Q: A tyrosine sits on a strand in the middle of this site. What protein does it belong to, and how does the 82-residue minibinder meet it?

Target sequence: MRYLEDFSPGQVYRFRSAPMSADSIKAFAEEWDPQRLHTDEDYATAIHGSLIASGFQTMLEVFRPIMAEMMVDVANIGGMGFENLRWLRPVRPNEPLDVELTVNAVTPSKSKPDRGVLHYTLSAKNPEGEVVFSTDTPMMILRKQNDTD

Starting binder: HIPKVELKFEGEVSEELKEATRKLARGFSLDATLRVVLDGDKYTFTVRKPRGSEVVNIVSAKASLEELIDAIRKLLSAFPPN

Folding the sequences together gives this model.
């Protein structure tokens, strides 16, 4: 189990997302975000040169490797939101993303000594190295107990 | 299969840091490569898993041995054990 004290500003985690198929993009969009950009290949191609993924699907696919490989062992007690959320460029079928989590700050709680805030930035780059997604997110996590000083 | 940390040192890394790093890494049951690179006045520490996920930290080469080892320990702990 990892706690607040296991994080330091300047740590950078890197992951690779699985690419989304055109069928996956359409299926997600049909349920959650049925805009023609995400469901109609002819319409999307006329505007963006291909079908493009819903920004929400991209966000979830960025989370997938982070959750599976890192966060599962963190003493997380709640997310505190998404700040400066940007969908900066189209995400296309069969494009894996290079996912990066940067630890910006670690802030112990002054009022509740058993916890603090991990401040981090999420970003994802396409195969061309362009940033397609970014957000800043604070997360409340526990401090290690039994610290005698 | 026995999970282990493969160590790679690049640059003029002191024998003291190398030995302390080897000792630390033996306590981890993790399939990964730990790369310790000294370039100029900075260390770059990287723990990389076989499927390509990694964690990196850059630390001043003027940091104490204790600070350097603490930074490495945090990276080795960054991923769940096998």

A: The target is a bifunctional aldehyde dehydrogenase/enoyl-CoA hydratase from Pseudomonadota. All structures and binding effects here are computed, not measured. The tyrosine, Y13, touches binder V55 and A78. The binder's fourth strand pairs with the target backbone at V12 and R14, its second helix meets target R2, D6 and S8, and the following loop reaches target E69 and D73. Each round mutates the best design so far, the parent sequence.

Q: Round 1 is F45M/A78G. F45 has no steady contact, while A78 rests on target Y13 and hydrogen-bonds through its backbone to target R2. What happens?

A: The pair is predicted to improve binding and is kept. G78 retains the R2 bond without the packing. Removing the methyl may let the helix settle closer, though M45, still without contacts, could contribute.

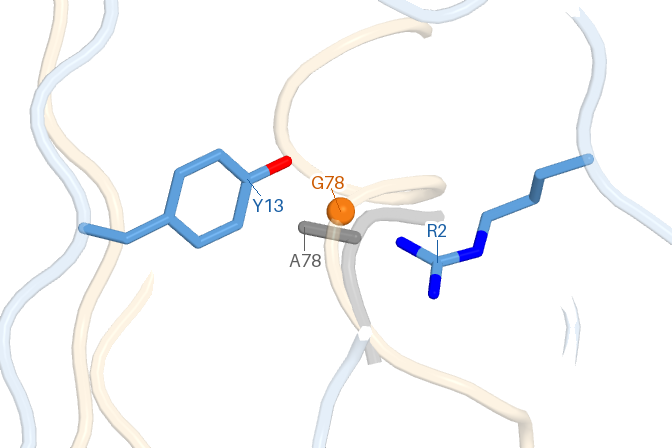
A78G beside target R2 and Y13, with the old side chain gray, the new orange and target residues blue. Only one of the repeated predictions is pictured each time, with dashes for its possible hydrogen bonds; the text goes by what most predictions agree on, which may be fewer bonds.

Q: Round 2 tries K74Q/S77D. Both helix residues touch target D6, and the S77 backbone bonds to target R2.

A: Binding is predicted to be greatly impaired, and no reliable pose emerges. Removing a positive charge and adding a negative one beside an aspartate probably causes repulsion.

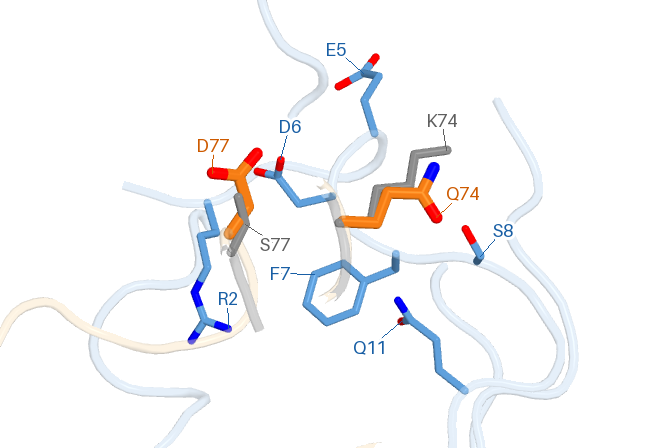
K74Q/S77D overlaid on the parent pose near target R2, D6 and S8.

Q: What about G78A/P81E in round 3? G78 bonds to target R2, and P81 grazes target D73.

A: It is predicted to impair binding sharply. A78 regains its packing against target Y13, and E81 has no lasting partner. The methyl may crowd the tyrosine, but this round cannot separate the mutations.

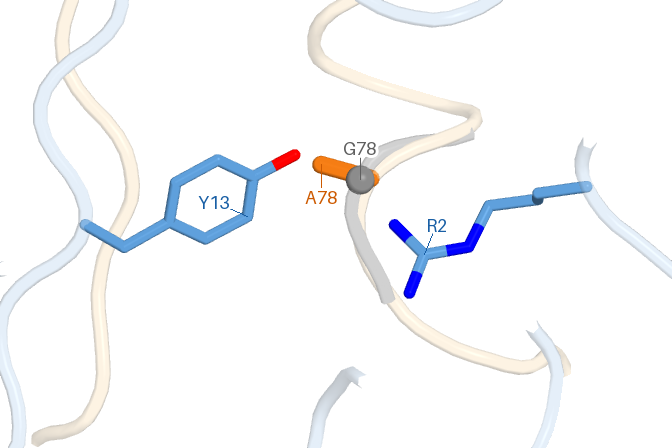
G78A beside target R2 and Y13.

Q: Round 4 puts V55E/V56L in the pairing strand. V55 lies against target Q11 and Y13, and V56 shares a backbone bond with target V12.

A: A large loss of binding is predicted, with no dependable placement. Valine suits strands, and burying a charge against the tyrosine is probably costly.

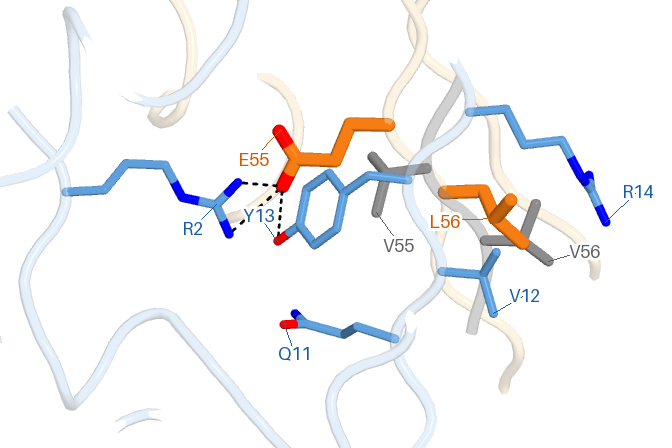
V55E/V56L near target Q11, V12 and Y13.

Q: In round 5, K74H/G78D changes the residues touching target D6 and R2. How does it fare?

A: It should impair binding severely, by the prediction, and the pose is uncertain. Histidine is mostly uncharged, and aspartate may not fit where glycine sits.

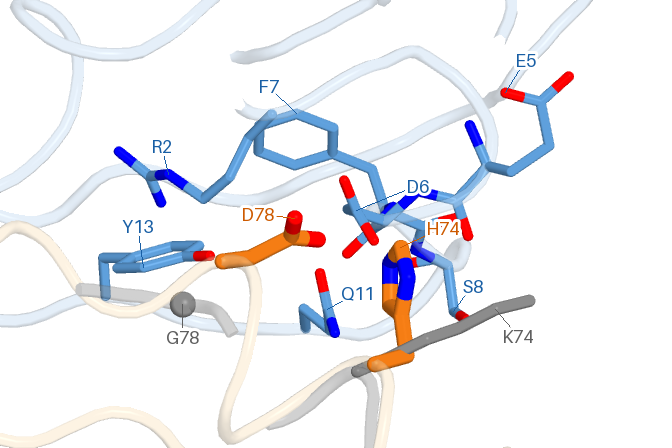
K74H/G78D overlaid on the parent pose near target R2, D6 and Y13.

Q: Round 6 is R51S/P81E, both in loops. R51 has no steady contact, and P81 brushes target D73.

A: This is predicted to improve binding and becomes the parent sequence. S51 hydrogen-bonds to target E69, and binder K49 gains a salt bridge to the same glutamate, which may explain the gain. E81 has no steady partner; its tolerance here points to G78A as the problem in round 3.

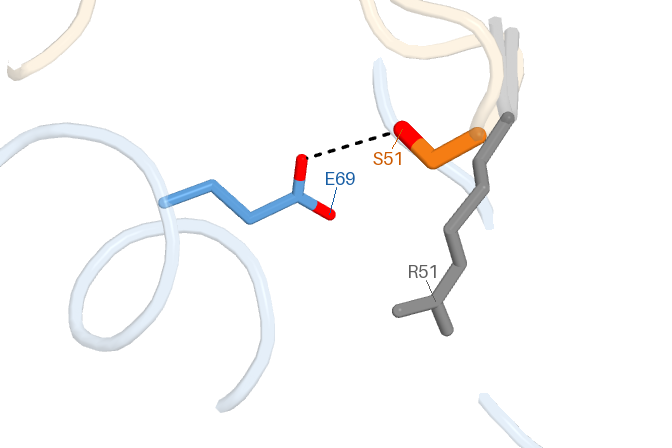
R51S beside target E69.

Q: Round 7 brings L7V/R26K, in the first strand and helix. Neither residue steadily touches the target.

A: Predicted binding is essentially unchanged, so the parent sequence stays. Both conservative replacements also lack contacts.

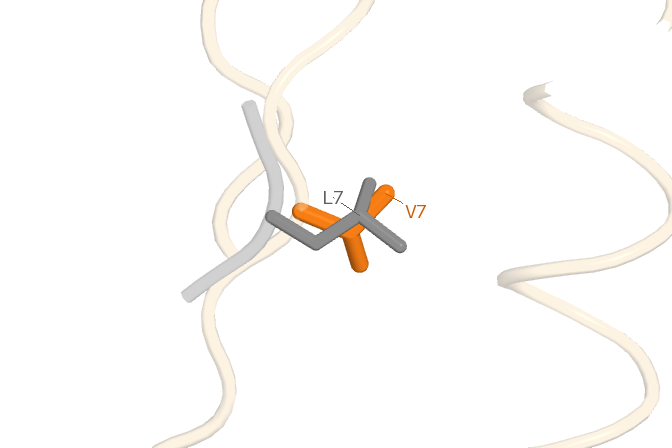
L7V, with no target residue close enough to draw.

Q: And V55Y/F79Y in round 8? V55 contacts target Q11 and Y13, while F79 nestles against target Y13 and M70.

A: Together they are predicted to impair binding heavily, leaving no trustworthy pose. A ring may be too bulky at 55, and a hydroxyl may suit the greasy surroundings of 79 poorly.

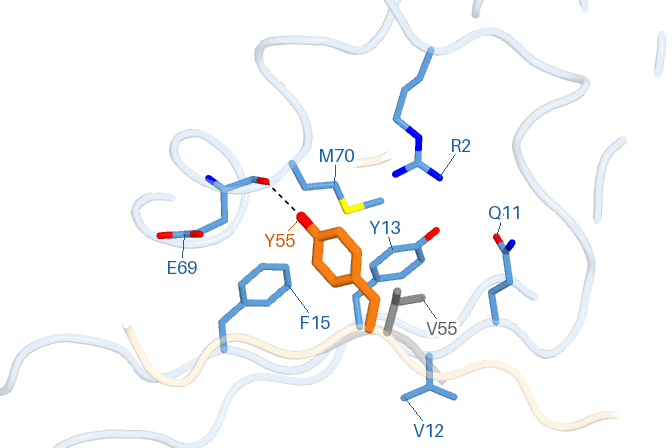
V55Y near target Q11 and Y13.

Q: Round 9 is T21S/K49L. T21 has no steady contact, and K49, on the third strand, makes that salt bridge to target E69.

A: Predicted binding improves, and both mutations carry forward. L49 only skims E69 and S21 has no partner, so the contacts do not explain the gain.

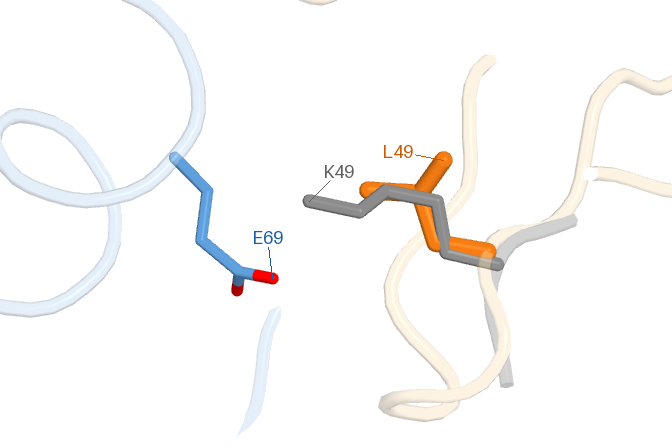
K49L beside target E69.

Q: Round 10 tries N57Q/P80I. N57 lies against target G10 and Q11, and P80 against target E69 and D73.

A: The pair is predicted to improve binding and joins the parent sequence. The longer Q57 keeps Q11 and hydrogen-bonds to the backbone of target P9. I80 adds packing with target M70 and a backbone bond to E69, plausibly using the amide hydrogen that proline lacks. Binder F79 shifts from M70 to E69. Either mutation could be responsible.

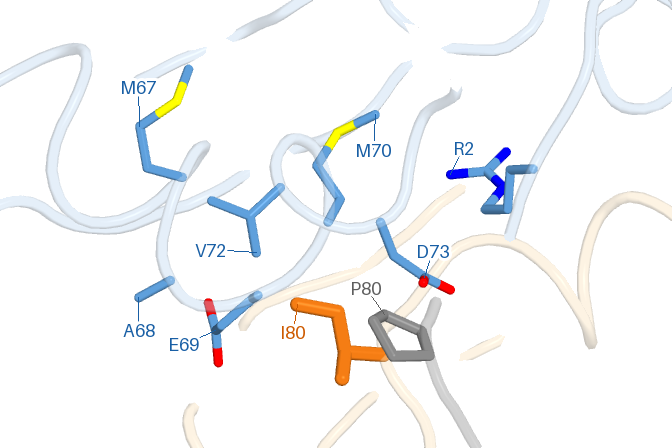
P80I among target E69, M70 and D73.

Q: What does L49H/G78R do in round 11? L49 skims target E69, and G78 bonds to target R2.

A: Modelled binding is badly impaired, with no convincing pose. Arginine probably lacks room at 78 and would sit near another positive charge.

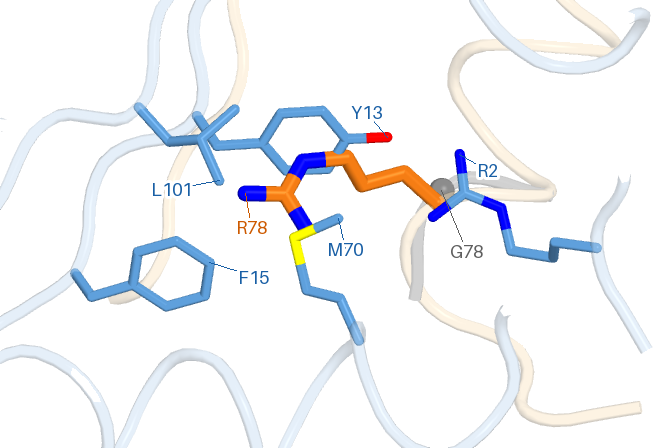
G78R overlaid on the parent pose near target R2 and Y13.

Q: Round 12 is G52W/V55L. G52 lightly touches target R14, and V55 rests on target Y13.

A: The prediction is much weaker binding, without a settled placement. Added bulk at either position may disrupt the strand pairing.

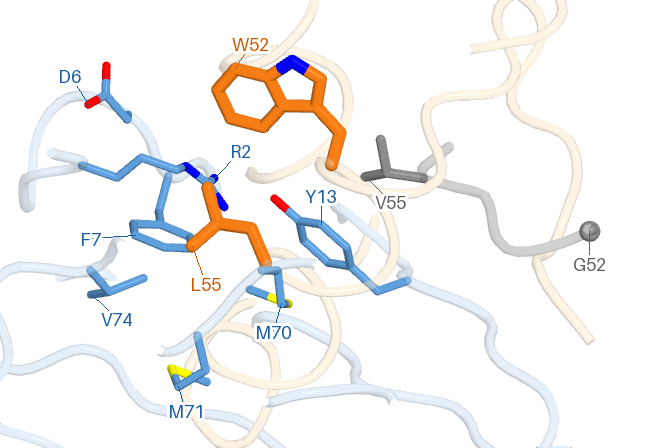
G52W/V55L overlaid on the parent pose near target Y13 and M70.

Q: Round 13 makes K74L/I80F. K74 touches target D6 and hydrogen-bonds to target S8; I80 contacts target E69, M70 and D73.

A: This is predicted to impair binding. L74 loses the S8 bond, and binder R73 loses a salt bridge to D6. F80 keeps its backbone bond but trades packing on E69 and M70 for target V72. Either change may be costly.

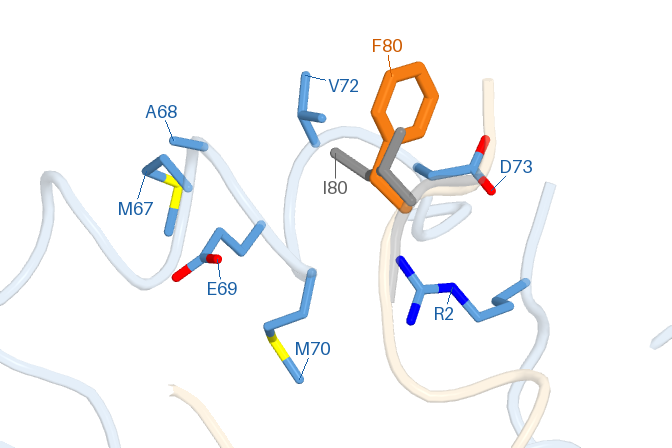
I80F near target M70, V72 and D73.

Q: How about K74F/I80V in round 14, starting from the same contacts?

A: Predicted binding falls steeply. V80 keeps isoleucine's partners, while F74 spreads over target D6, F7 and S8 without the hydrogen bond. Binder R73 loses its bridge, and Q57 leaves target Q11. Extra packing seems a poor substitute for polar contacts here.

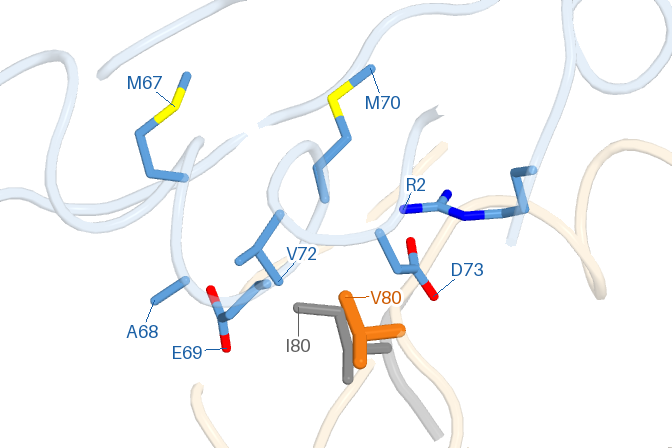
I80V near target E69, M70 and D73.

Q: Round 15 is L49F/E54R. L49 grazes target E69, while E54 meets target R14 through a backbone bond, packing and a salt bridge.

A: It is predicted to impair binding greatly, and no reliable pose remains. Turning an attractive pair into two facing arginines is the likelier cause.

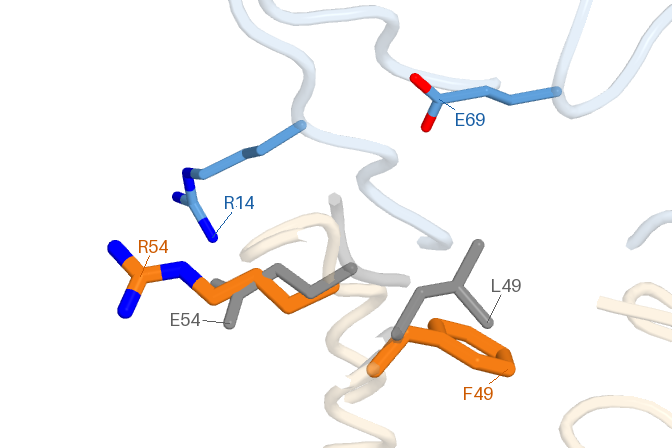
L49F/E54R beside target R14 and E69.

Q: Round 16 tries K74E/F79Y. K74 meets target D6 and S8, and F79 sits against target Y13, F15 and E69.

A: Binding is computed to be far weaker. E74 hydrogen-bonds to target S8 and Q11, but Y79 loses F15, and the binder's R73 bridge and Q57 bond to target P9 disappear. An acid beside D6 is probably unfavorable.

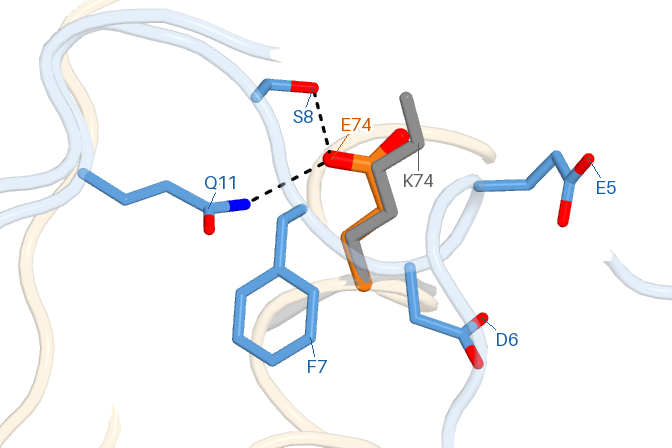
K74E near target D6, S8 and Q11.

Q: And G52R/I80F in round 17? G52 brushes target R14, and I80 lies on target E69, M70 and D73.

A: These are predicted to impair binding. R52 finds no steady partner, F80 again moves toward target V72, and the binder's R73 bridge is lost. The ring may fit less well than isoleucine.

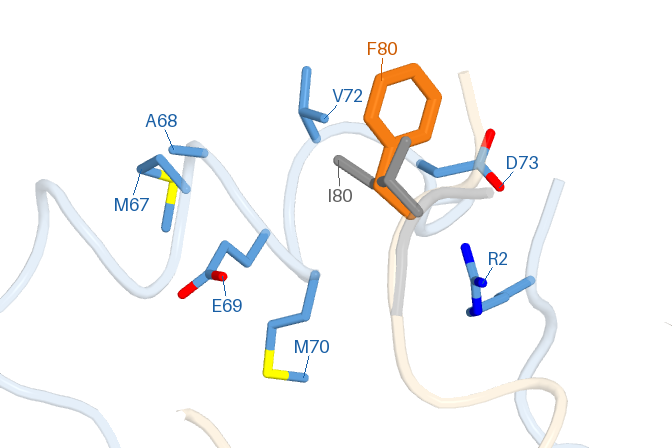
I80F beside target E69, V72 and D73.

Q: Round 18 is Q57K/K74Y. Q57 contacts target P9 and Q11, and K74 target D6 and S8.

A: A large drop in binding is predicted. K57 bonds to S8 and P9 but stops packing on Q11. Y74 covers target D6, F7 and S8 and makes a backbone bond with Q11. The binder's R73 bridge goes again, which may outweigh the additions.

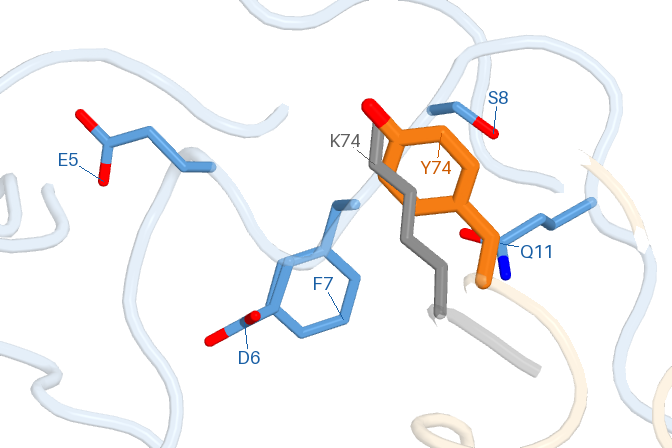
K74Y near target D6, F7, S8 and Q11.

Q: Round 19 makes R73W/G78A. R73 forms the bridge to target D6, and G78 bonds to target R2.

A: The pair is predicted to impair binding. W73 merely leans on D6, and A78 presses on target Y13 again. Lost charge pairing and crowding are both plausible causes.

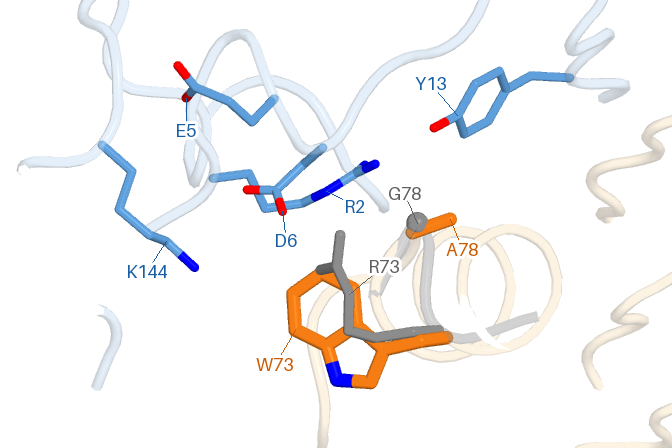
R73W/G78A near target R2, D6 and Y13.

Q: Which design comes out best?

A: The one from round 10, carrying T21S/F45M/K49L/R51S/N57Q/A78G/P80I/P81E. It is predicted to bind far better than the start, with a confidently modelled interface.

Its sequence: HIPKVELKFEGEVSEELKEASRKLARGFSLDATLRVVLDGDKYTMTVRLPSGSEVVQIVSAKASLEELIDAIRKLLSGFIEN

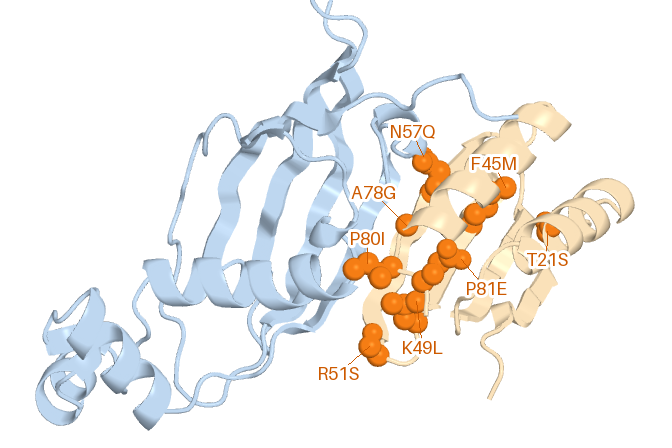
The final complex, with the target pale blue, the binder pale orange and side chains that differ from the start as orange spheres.

Q: So what does this target want from a binder?

A: The predictions favor a strand paired with target V12 and R14, carrying an acid at 54 for R14, a compact valine at 55 for target Y13, and glutamine at 57 to reach target P9. Serines at 51 and 53 supply hydrogen bonds to target E69. On the helix, they favor positive R73 and K74 beside target D6, and glycine at 78. In the loop, they favor F79 against target Y13 and F15, and isoleucine at 80 against target E69, M70 and D73.

They argue against replacing K74, adding any side chain at 78, enlarging 52 or 55, reversing the charge at 54, or using tyrosine at 79 or phenylalanine at 80. Because the mutations come in pairs, each single-position preference remains an inference.